# Fitting a minibinder to EssB

How can a small protein cover a greasy surface while satisfying the charges around it? This site on EssB, an ESAT-6 secretion system protein from Streptococcus equi, sets leucines and valines among glutamate, aspartate, arginine and lysine side chains, mostly on helices.

Target sequence: MKTIIRELLVEDVKGDAEVAYTLLASEHSLFVPSKLEQASDKLILEASLDDVYDWSALETMIVEEKLRHLLNLSELFDQLSDSKFTYSFTPDNLVFNRNAEPRLIFRGIKDQVPPYQPLEPEAFVGTLKSF

Starting binder: MRRWVRWGGRGLFPATRDEVDDFFRRFRAYLDADDEPAILAALRSMRRVYRRNAPELRRELRAAGLLR

Predicted starting complex, target first:
Amino acid sequence: MKTIIRELLVEDVKGDAEVAYTLLASEHSLFVPSKLEQASDKLILEASLDDVYDWSALETMIVEEKLRHLLNLSELFDQLSDSKFTYSFTPDNLVFNRNAEPRLIFRGIKDQVPPYQPLEPEAFVGTLKSF
Amino acid sequence: MRRWVRWGGRGLFPATRDEVDDFFRRFRAYLDADDEPAILAALRSMRRVYRRNAPELRRELRAAGLLR
Repeated sequence: MKTIIRELLVEDVKGDAEVAYTLLASEHSLFVPSKLEQASDKLILEASLDDVYDWSALETMIVEEKLRHLLNLSELFDQLSDSKFTYSFTPDNLVFNRNAEPRLIFRGIKDQVPPYQPLEPEAFVGTLKSF
Repeated sequence: MRRWVRWGGRGLFPATRDEVDDFFRRFRAYLDADDEPAILAALRSMRRVYRRNAPELRRELRAAGLLR
């Protein structure tokens, strides 16, 4: 079993905390499964990395395999552009399942949970330039 | 018979070499120009090619006895 932890300060959660905690812990197809616990002034997010591979696996793929992953990343960006969820588009926040479908590890919520603002198209595109 | 791109010697990718080459030519040109709307549109266009071609490839594989 493989997991990764994110810690947040309770004070960094804005607005209705119960709504935010529910959204952070909710199942969503574009995020890996996670659990939320509160310990004193901290929120502990534990994300499951079972049966996924990370961004480093892309480096050795042939161009056609990279293309499939690239198209799936574009789909993820479009699906989340209209959502309340925010995220960092960085190698350390992305994994892929056995079908080459991307999953985000950690999420934020617009105006409530860091990152407070949605990913901008230019930042998304800028990261893809290394692809 | 359509000439699908081979995927690393394992299976077939649902696009022709011409379709893949056209995408990368446009994608690289738009990246070099920092044309964000064009980059996003090219990605969406290639997703449509994939989606349009996948049923055809699937039918050909089934006809050849390679799918259940």

At the start, two binder helices cover target Leu67, Leu70 and Leu71, while two strands and nearby loops meet target Glu64, Glu65 and Arg68. Each candidate carries one mutation in the binder and is compared with the parent, the best design so far. All structures and binding effects here are predictions rather than measurements, and they may be mistaken.

## 1. Binder position 39

What follows from changing isoleucine 39 to tyrosine in the second helix?

Result: The candidate ranks far lower, and the starting design remains the parent. Isoleucine rests against target Val125, whereas tyrosine only grazes Val125 and Leu128. Binder Glu36 and Leu40 also lose touch with target Glu122 and Phe124, respectively. Despite new contacts elsewhere, the ring seems too bulky to fit well.

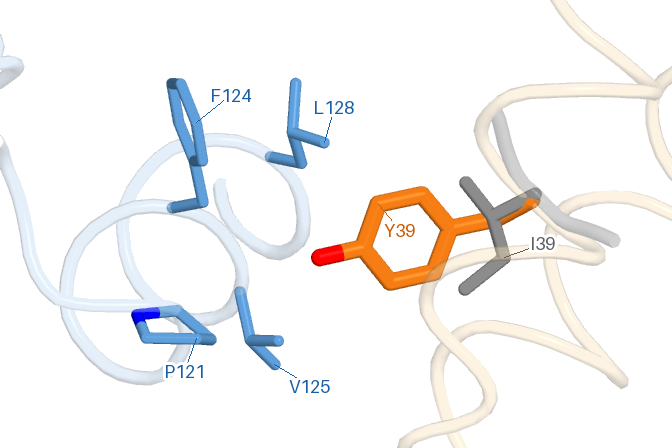
Isoleucine 39 (gray) to tyrosine (orange), with target Phe124, Val125 and Leu128 in blue. In every panel, a dashed line is a polar contact in that particular model; the text counts only contacts that most of the models share.

## 2. Binder position 43

How does leucine 43 to tyrosine, one helical turn along, fare?

Result: It ranks far worse and is dropped. Leucine lies against target Leu70 and Ser74, but the tyrosine candidate cannot be placed reliably on the target. There may be no room for a larger ring with a polar tip.

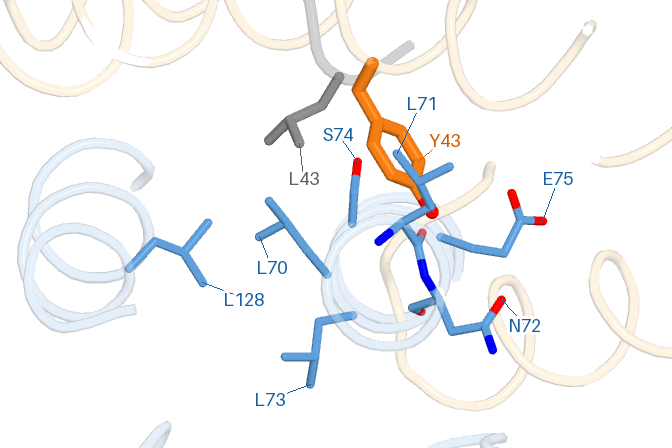
Leucine 43 to tyrosine, overlaid on the parent's pose, with target Leu70, Leu71, Ser74 and Leu128.

## 3. Binder position 23

What is the effect of phenylalanine 23 to lysine in the first helix?

Result: The predicted effect is strongly negative, so the parent stays. Phenylalanine covers target Leu67 and Leu70, and with lysine no dependable binding arrangement emerges. Burying a charge against these leucines is probably costly.

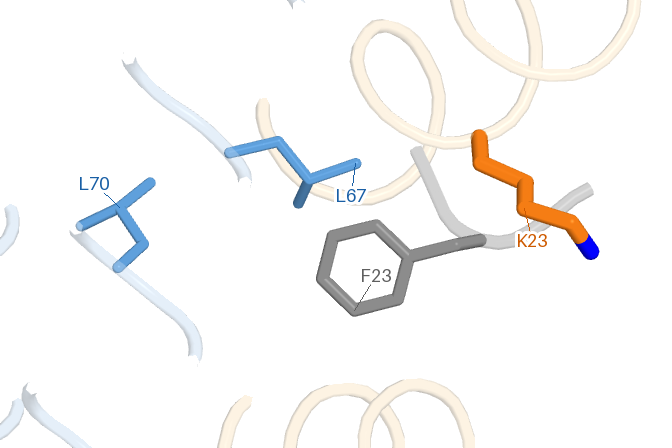
Phenylalanine 23 to lysine, beside target Leu67 and Leu70.

## 4. Binder position 31

Later in that helix, where does leucine 31 to phenylalanine rank?

Result: It ranks lower and is set aside. The ring keeps leucine's contact with target Lys129 and adds Leu128. Binder Leu40 gains target Pro121, but binder Val20 loses target Leu67. Extra bulk at one end of the helix may unsettle the other.

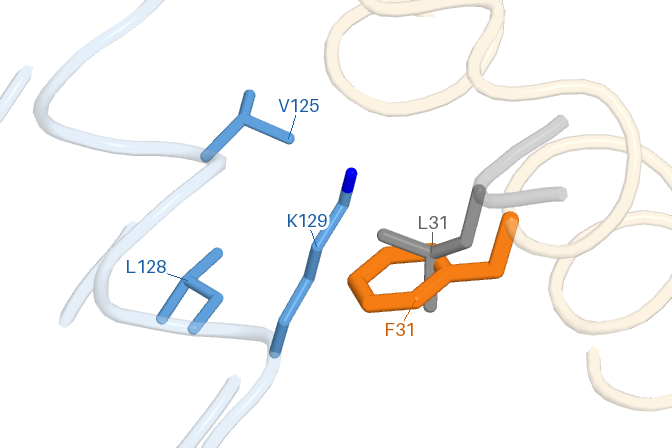
Leucine 31 to phenylalanine, with target Val125, Leu128 and Lys129.

## 5. Binder position 23

How does phenylalanine 23 to methionine compare with the parent?

Result: This candidate is expected to be a much weaker binder and is discarded. Methionine touches target Leu67 but misses Leu70, where the ring reaches both. Hydrophobicity alone appears insufficient, and the ring's breadth may matter.

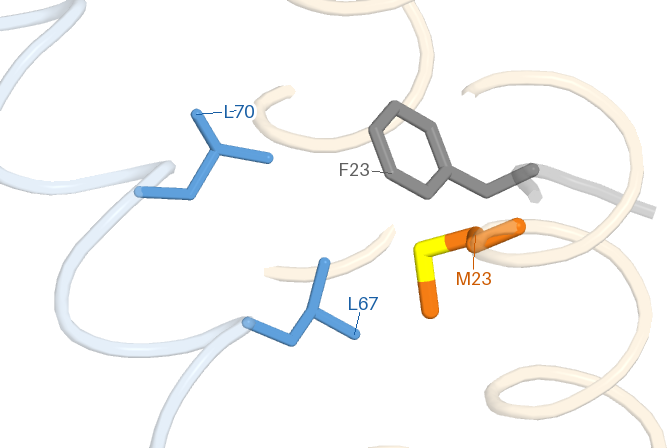
Phenylalanine 23 to methionine, with target Leu67 and Leu70.

## 6. Binder position 39

What happens on changing isoleucine 39 to valine?

Result: The candidate ranks higher and becomes the parent. Valine keeps the contact with target Val125, and binder Arg28 gains a hydrogen bond to the backbone of target Phe131. Removing one carbon may let the surfaces settle together, consistent with the poor showing of tyrosine.

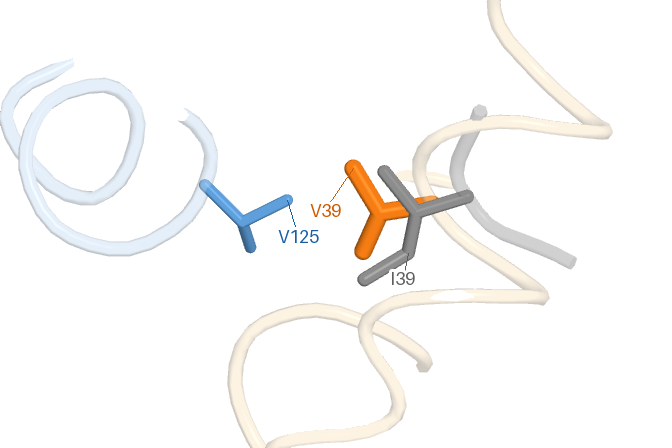
Isoleucine 39 to valine, beside target Val125.

## 7. Binder position 50

What does tyrosine 50 to tryptophan do in the second helix?

Result: The ranking is about the same, and tyrosine stays. Both rings contact target Arg68 and Leu71. The parent's hydrogen bond from tyrosine to Arg68 disappears, as does the contact between binder Met46 and target Leu67. Either these matter little or the larger ring compensates.

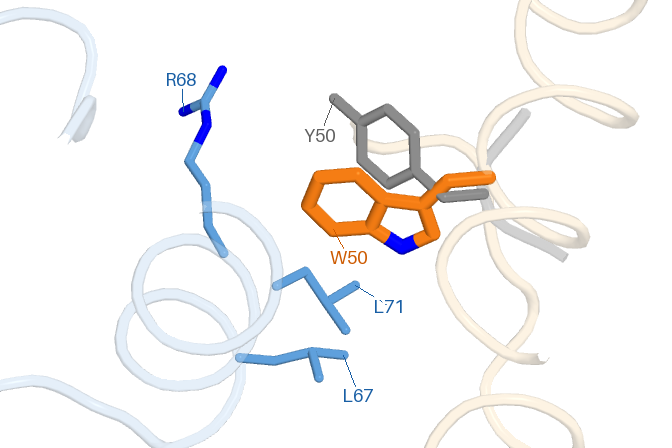
Tyrosine 50 to tryptophan, with target Leu67, Arg68 and Leu71.

## 8. Binder position 47

In the same helix, how does arginine 47 to proline fare?

Result: It ranks far lower and is rejected. Arginine lies along target Leu71, hydrogen bonds to Ser74 and forms salt bridges with Glu75 and Asp78. The proline candidate has no trustworthy placement. Proline cannot supply those polar interactions and may also distort the helix.

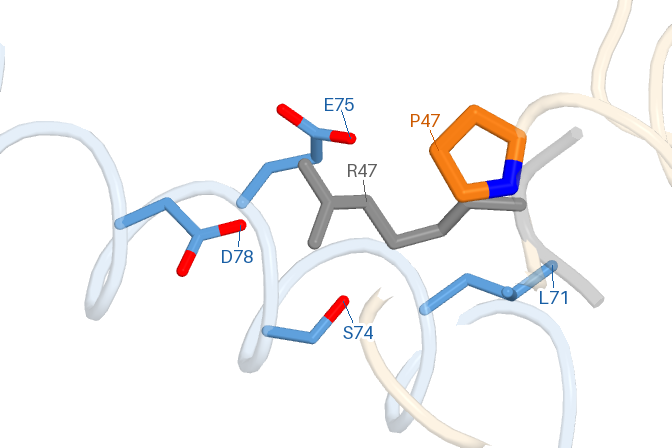
Arginine 47 to proline, with target Leu71, Ser74, Glu75 and Asp78.

## 9. Binder position 13

What comes of phenylalanine 13 to leucine, in the loop before the first helix?

Result: The predicted effect is positive, and Leu13 joins Val39 in the parent. Phenylalanine contacts target Leu67 and Arg68, while leucine contacts Glu64 and Arg68. Binder Met46 loses target Leu67. Leucine may fit better against the carbon stems of the charged residues, though the contacts do not clearly explain the gain.

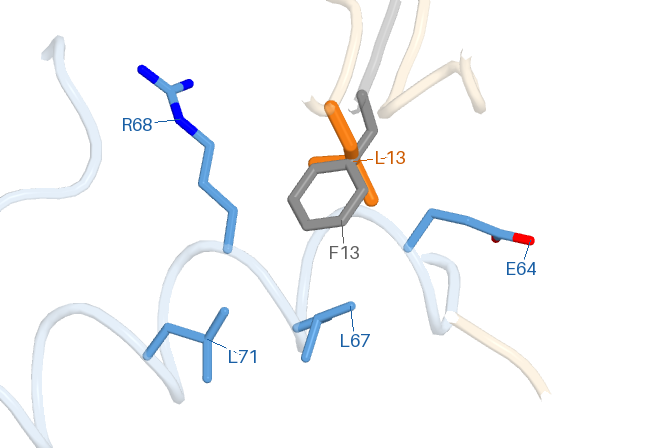
Phenylalanine 13 to leucine, with target Glu64, Leu67, Arg68 and Leu71.

## 10. Binder position 7

On the first strand, where does tryptophan 7 to isoleucine rank?

Result: It is roughly level with the parent, which is retained. Tryptophan spans target Glu64, Glu65 and Arg68, and isoleucine reaches only the glutamates. The large ring appears dispensable in this parent.

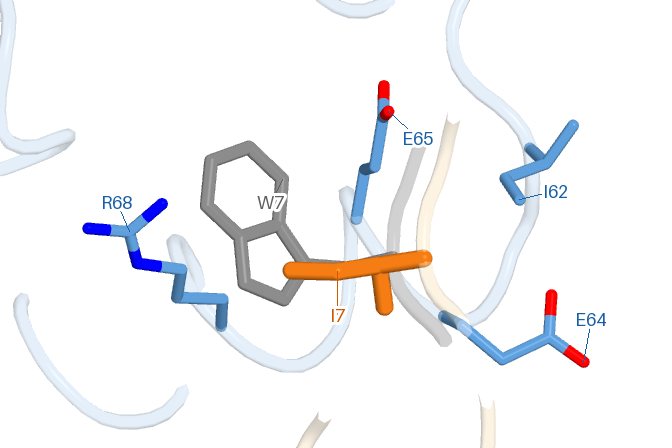
Tryptophan 7 to isoleucine, with target Ile62, Glu64, Glu65 and Arg68.

## 11. Binder position 7

What is the effect of tryptophan 7 to arginine?

Result: The predicted effect is about neutral, so tryptophan remains. The new arginine and binder Arg10 both gain salt bridges to target Glu65, and binder Met46 and Tyr50 pick up target Leu67. However, the new charge also lies against target Arg68, where repulsion may cancel the benefit.

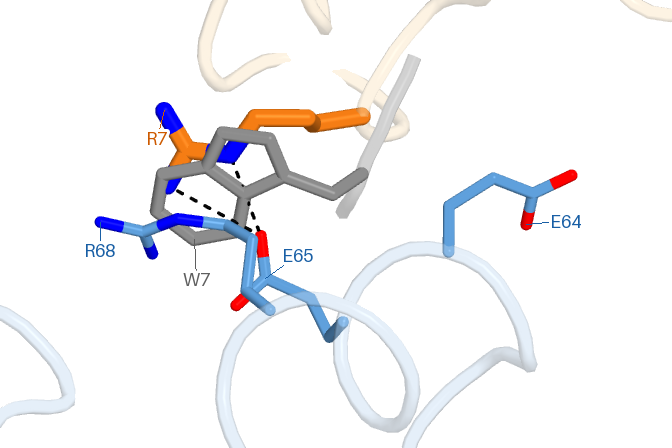
Tryptophan 7 to arginine, with target Glu64, Glu65 and Arg68.

## 12. Binder position 39

How does valine 39 to leucine compare?

Result: It ranks far worse, and valine is kept. Both residues touch target Val125, so the contacts do not explain the drop. With valine ahead of isoleucine, and leucine and tyrosine faring badly, the position seems to favor a compact side chain branched next to the backbone.

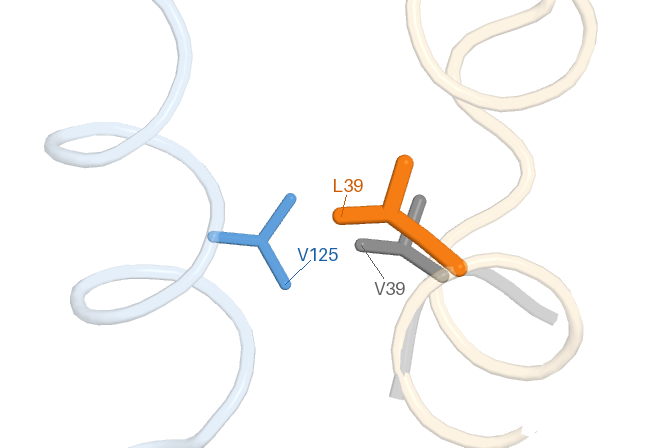
Valine 39 to leucine, beside target Val125.

## 13. Binder position 34

Between the helices, what does aspartate 34 to serine do?

Result: A much weaker binder is expected, and the parent stands. Aspartate forms a salt bridge with target Lys129, while serine finds no lasting partner. The binder shifts: its Val20 moves from target Leu67 to Ile62 and Val63, and its Val5 and Arg17 lose target Glu64. The bridge may help align the whole interface.

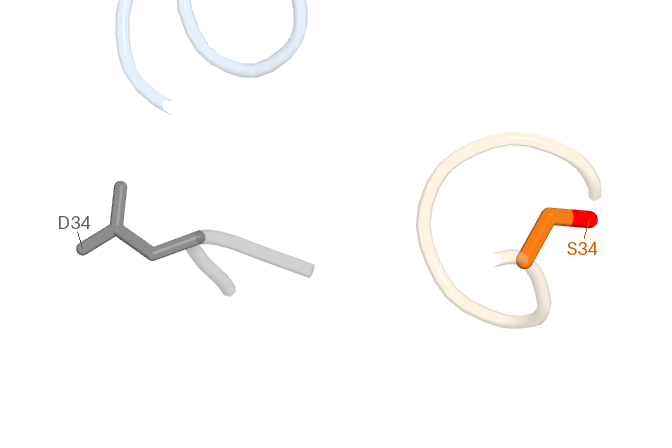
Aspartate 34 to serine, with the parent overlaid on the new pose and no target residue near enough to draw.

## 14. Binder position 5

What follows from valine 5 to arginine, in the loop before the first strand?

Result: The candidate ranks lower and is not kept. Arginine preserves valine's contact with target Glu64 and adds a salt bridge, but binder Arg17 loses its own bridge to that glutamate. The arginines may be competing for one partner.

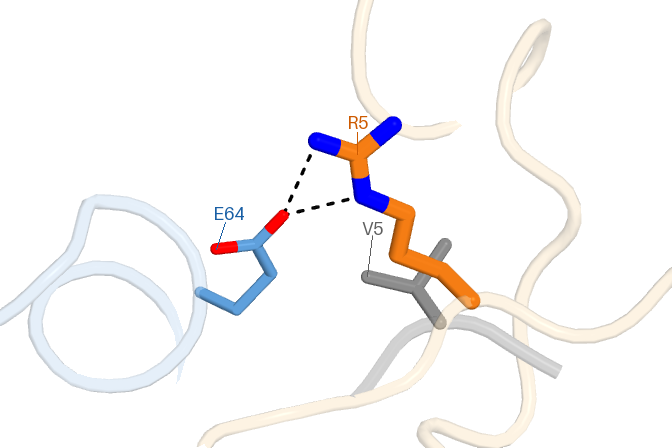
Valine 5 to arginine, beside target Glu64.

## 15. Binder position 47

Where does arginine 47 to alanine rank?

Result: It falls far lower, leaving the parent unchanged. Alanine just brushes target Leu71 and gives up Ser74, Glu75 and Asp78. Binder Val39 and Leu40 also lose target Val125. Because alanine suits helices, this suggests that arginine's interactions matter, beyond any backbone damage from proline.

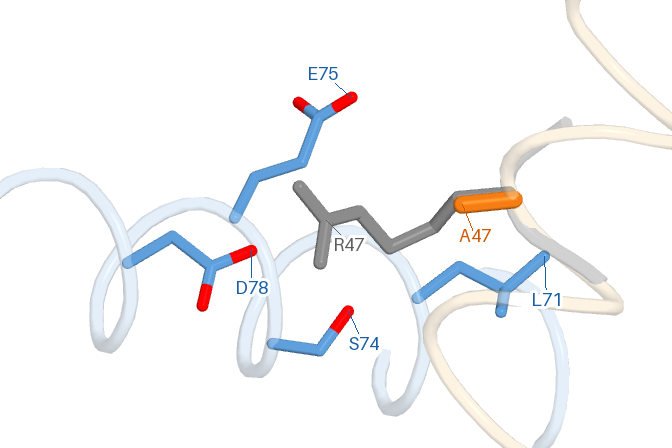
Arginine 47 to alanine, with target Leu71, Ser74, Glu75 and Asp78.

## 16. Binder position 23

What comes of phenylalanine 23 to isoleucine?

Result: The predicted effect is large and negative, so phenylalanine stays. Like methionine, isoleucine retains target Leu67 and loses Leu70. Among other rearrangements, binder Val20 leaves target Leu67 and binder Leu13 leaves target Glu64. Every replacement tried here points toward a preference for the broad, nonpolar ring.

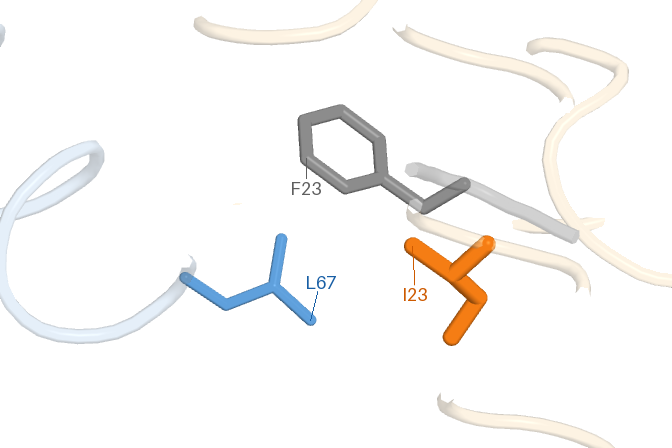
Phenylalanine 23 to isoleucine beside target Leu67, with the parent overlaid on the new pose.

## 17. Binder position 15

In the loop before the first helix, how does alanine 15 to phenylalanine fare?

Result: The candidate is expected to be a stronger binder and becomes the parent. Alanine makes no consistent contact, whereas the ring reaches target Leu67 and Leu71, plausibly burying more hydrophobic surface. Binder Trp7 gains target Ala100, and binder Arg10 hydrogen bonds to the backbone of target Arg98. Binder Phe24 takes over from Phe23 at target Leu70, while binder Tyr50 leaves target Leu71.

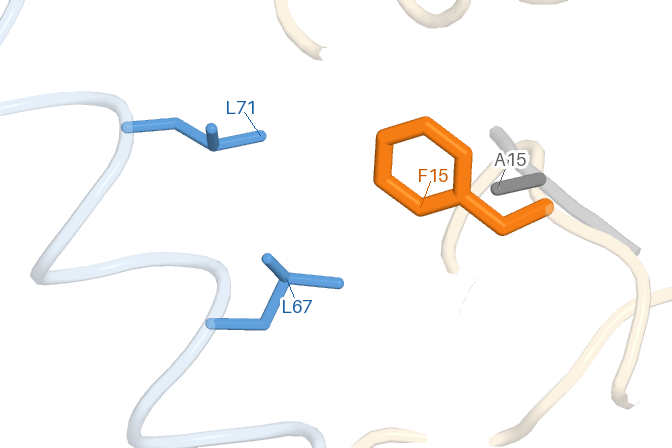
Alanine 15 to phenylalanine, with target Leu67 and Leu71.

## 18. Binder position 47

What happens on changing arginine 47 to histidine?

Result: The candidate ranks far worse and is dropped. Histidine touches target Leu71 and hydrogen bonds to its backbone, but loses Ser74, Glu75 and Asp78. The bridge from binder Arg44 to target Asp78 also goes. Shorter and mostly uncharged, histidine probably cannot satisfy this acidic patch.

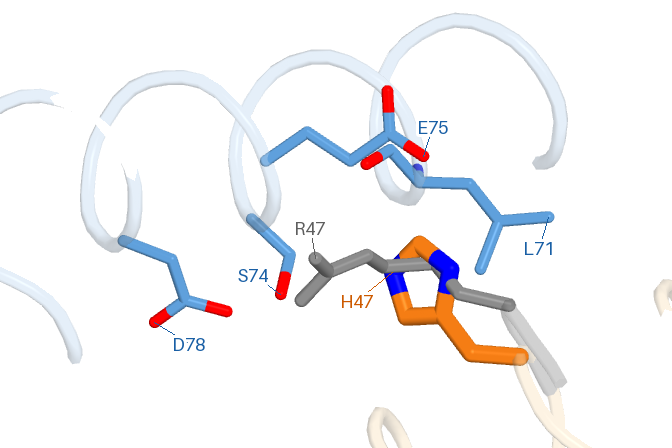
Arginine 47 to histidine, with target Leu71, Ser74, Glu75 and Asp78.

## 19. Binder position 10

On the second strand, what is the effect of arginine 10 to valine?

Result: The predicted effect is negative, and arginine is retained. It forms a salt bridge with target Glu65 and hydrogen bonds to target Tyr53 and the Arg98 backbone, while valine has no persistent contact. Binder Trp7 also loses target Glu64 and Ala100. Valine suits strands but presumably lacks the necessary reach and polarity.

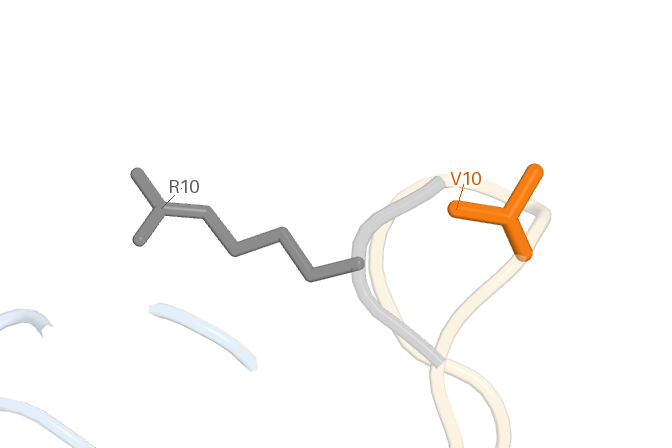
Arginine 10 to valine, with the parent overlaid on the new pose and no target residue close enough to show.

## What the predictions favor

The best design combines isoleucine 39 to valine, phenylalanine 13 to leucine and alanine 15 to phenylalanine. It ranks far higher than the start, and its interface is predicted with confidence.

Final binder: MRRWVRWGGRGLLPFTRDEVDDFFRRFRAYLDADDEPAVLAALRSMRRVYRRNAPELRRELRAAGLLR

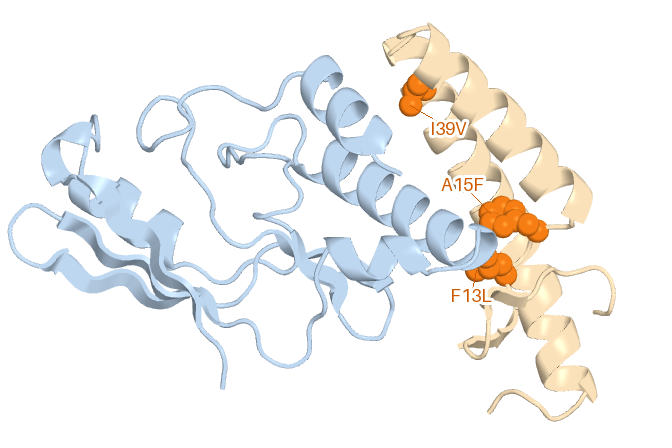
The final complex, with the target pale blue, the binder pale orange and the side chains changed from the start as orange spheres.

The predictions favor a closely fitted hydrophobic cover for target Leu67, Leu70 and Leu71, with phenylalanine at binder positions 15 and 23 and leucine at 43. Elsewhere on the binder, smaller nonpolar residues do better: leucine over phenylalanine at 13 and 31, and valine at 39, facing target Val125. Binder Phe24, Phe27 and Leu40 also line the modelled interface, although no mutation tests them.

Around that center, the predictions favor charges that reach their partners. Binder Arg47 pairs with target Glu75 and Asp78, binder Asp34 with target Lys129, and binder Arg10 with target Glu65. Binder positions 7 and 50 tolerate the replacements tried.

The changes to avoid in the binder are removing those charges, replacing the ring at 23, placing tyrosine at 39 or 43 or leucine at 39, and adding an arginine at 5, where target Glu64 already has a partner.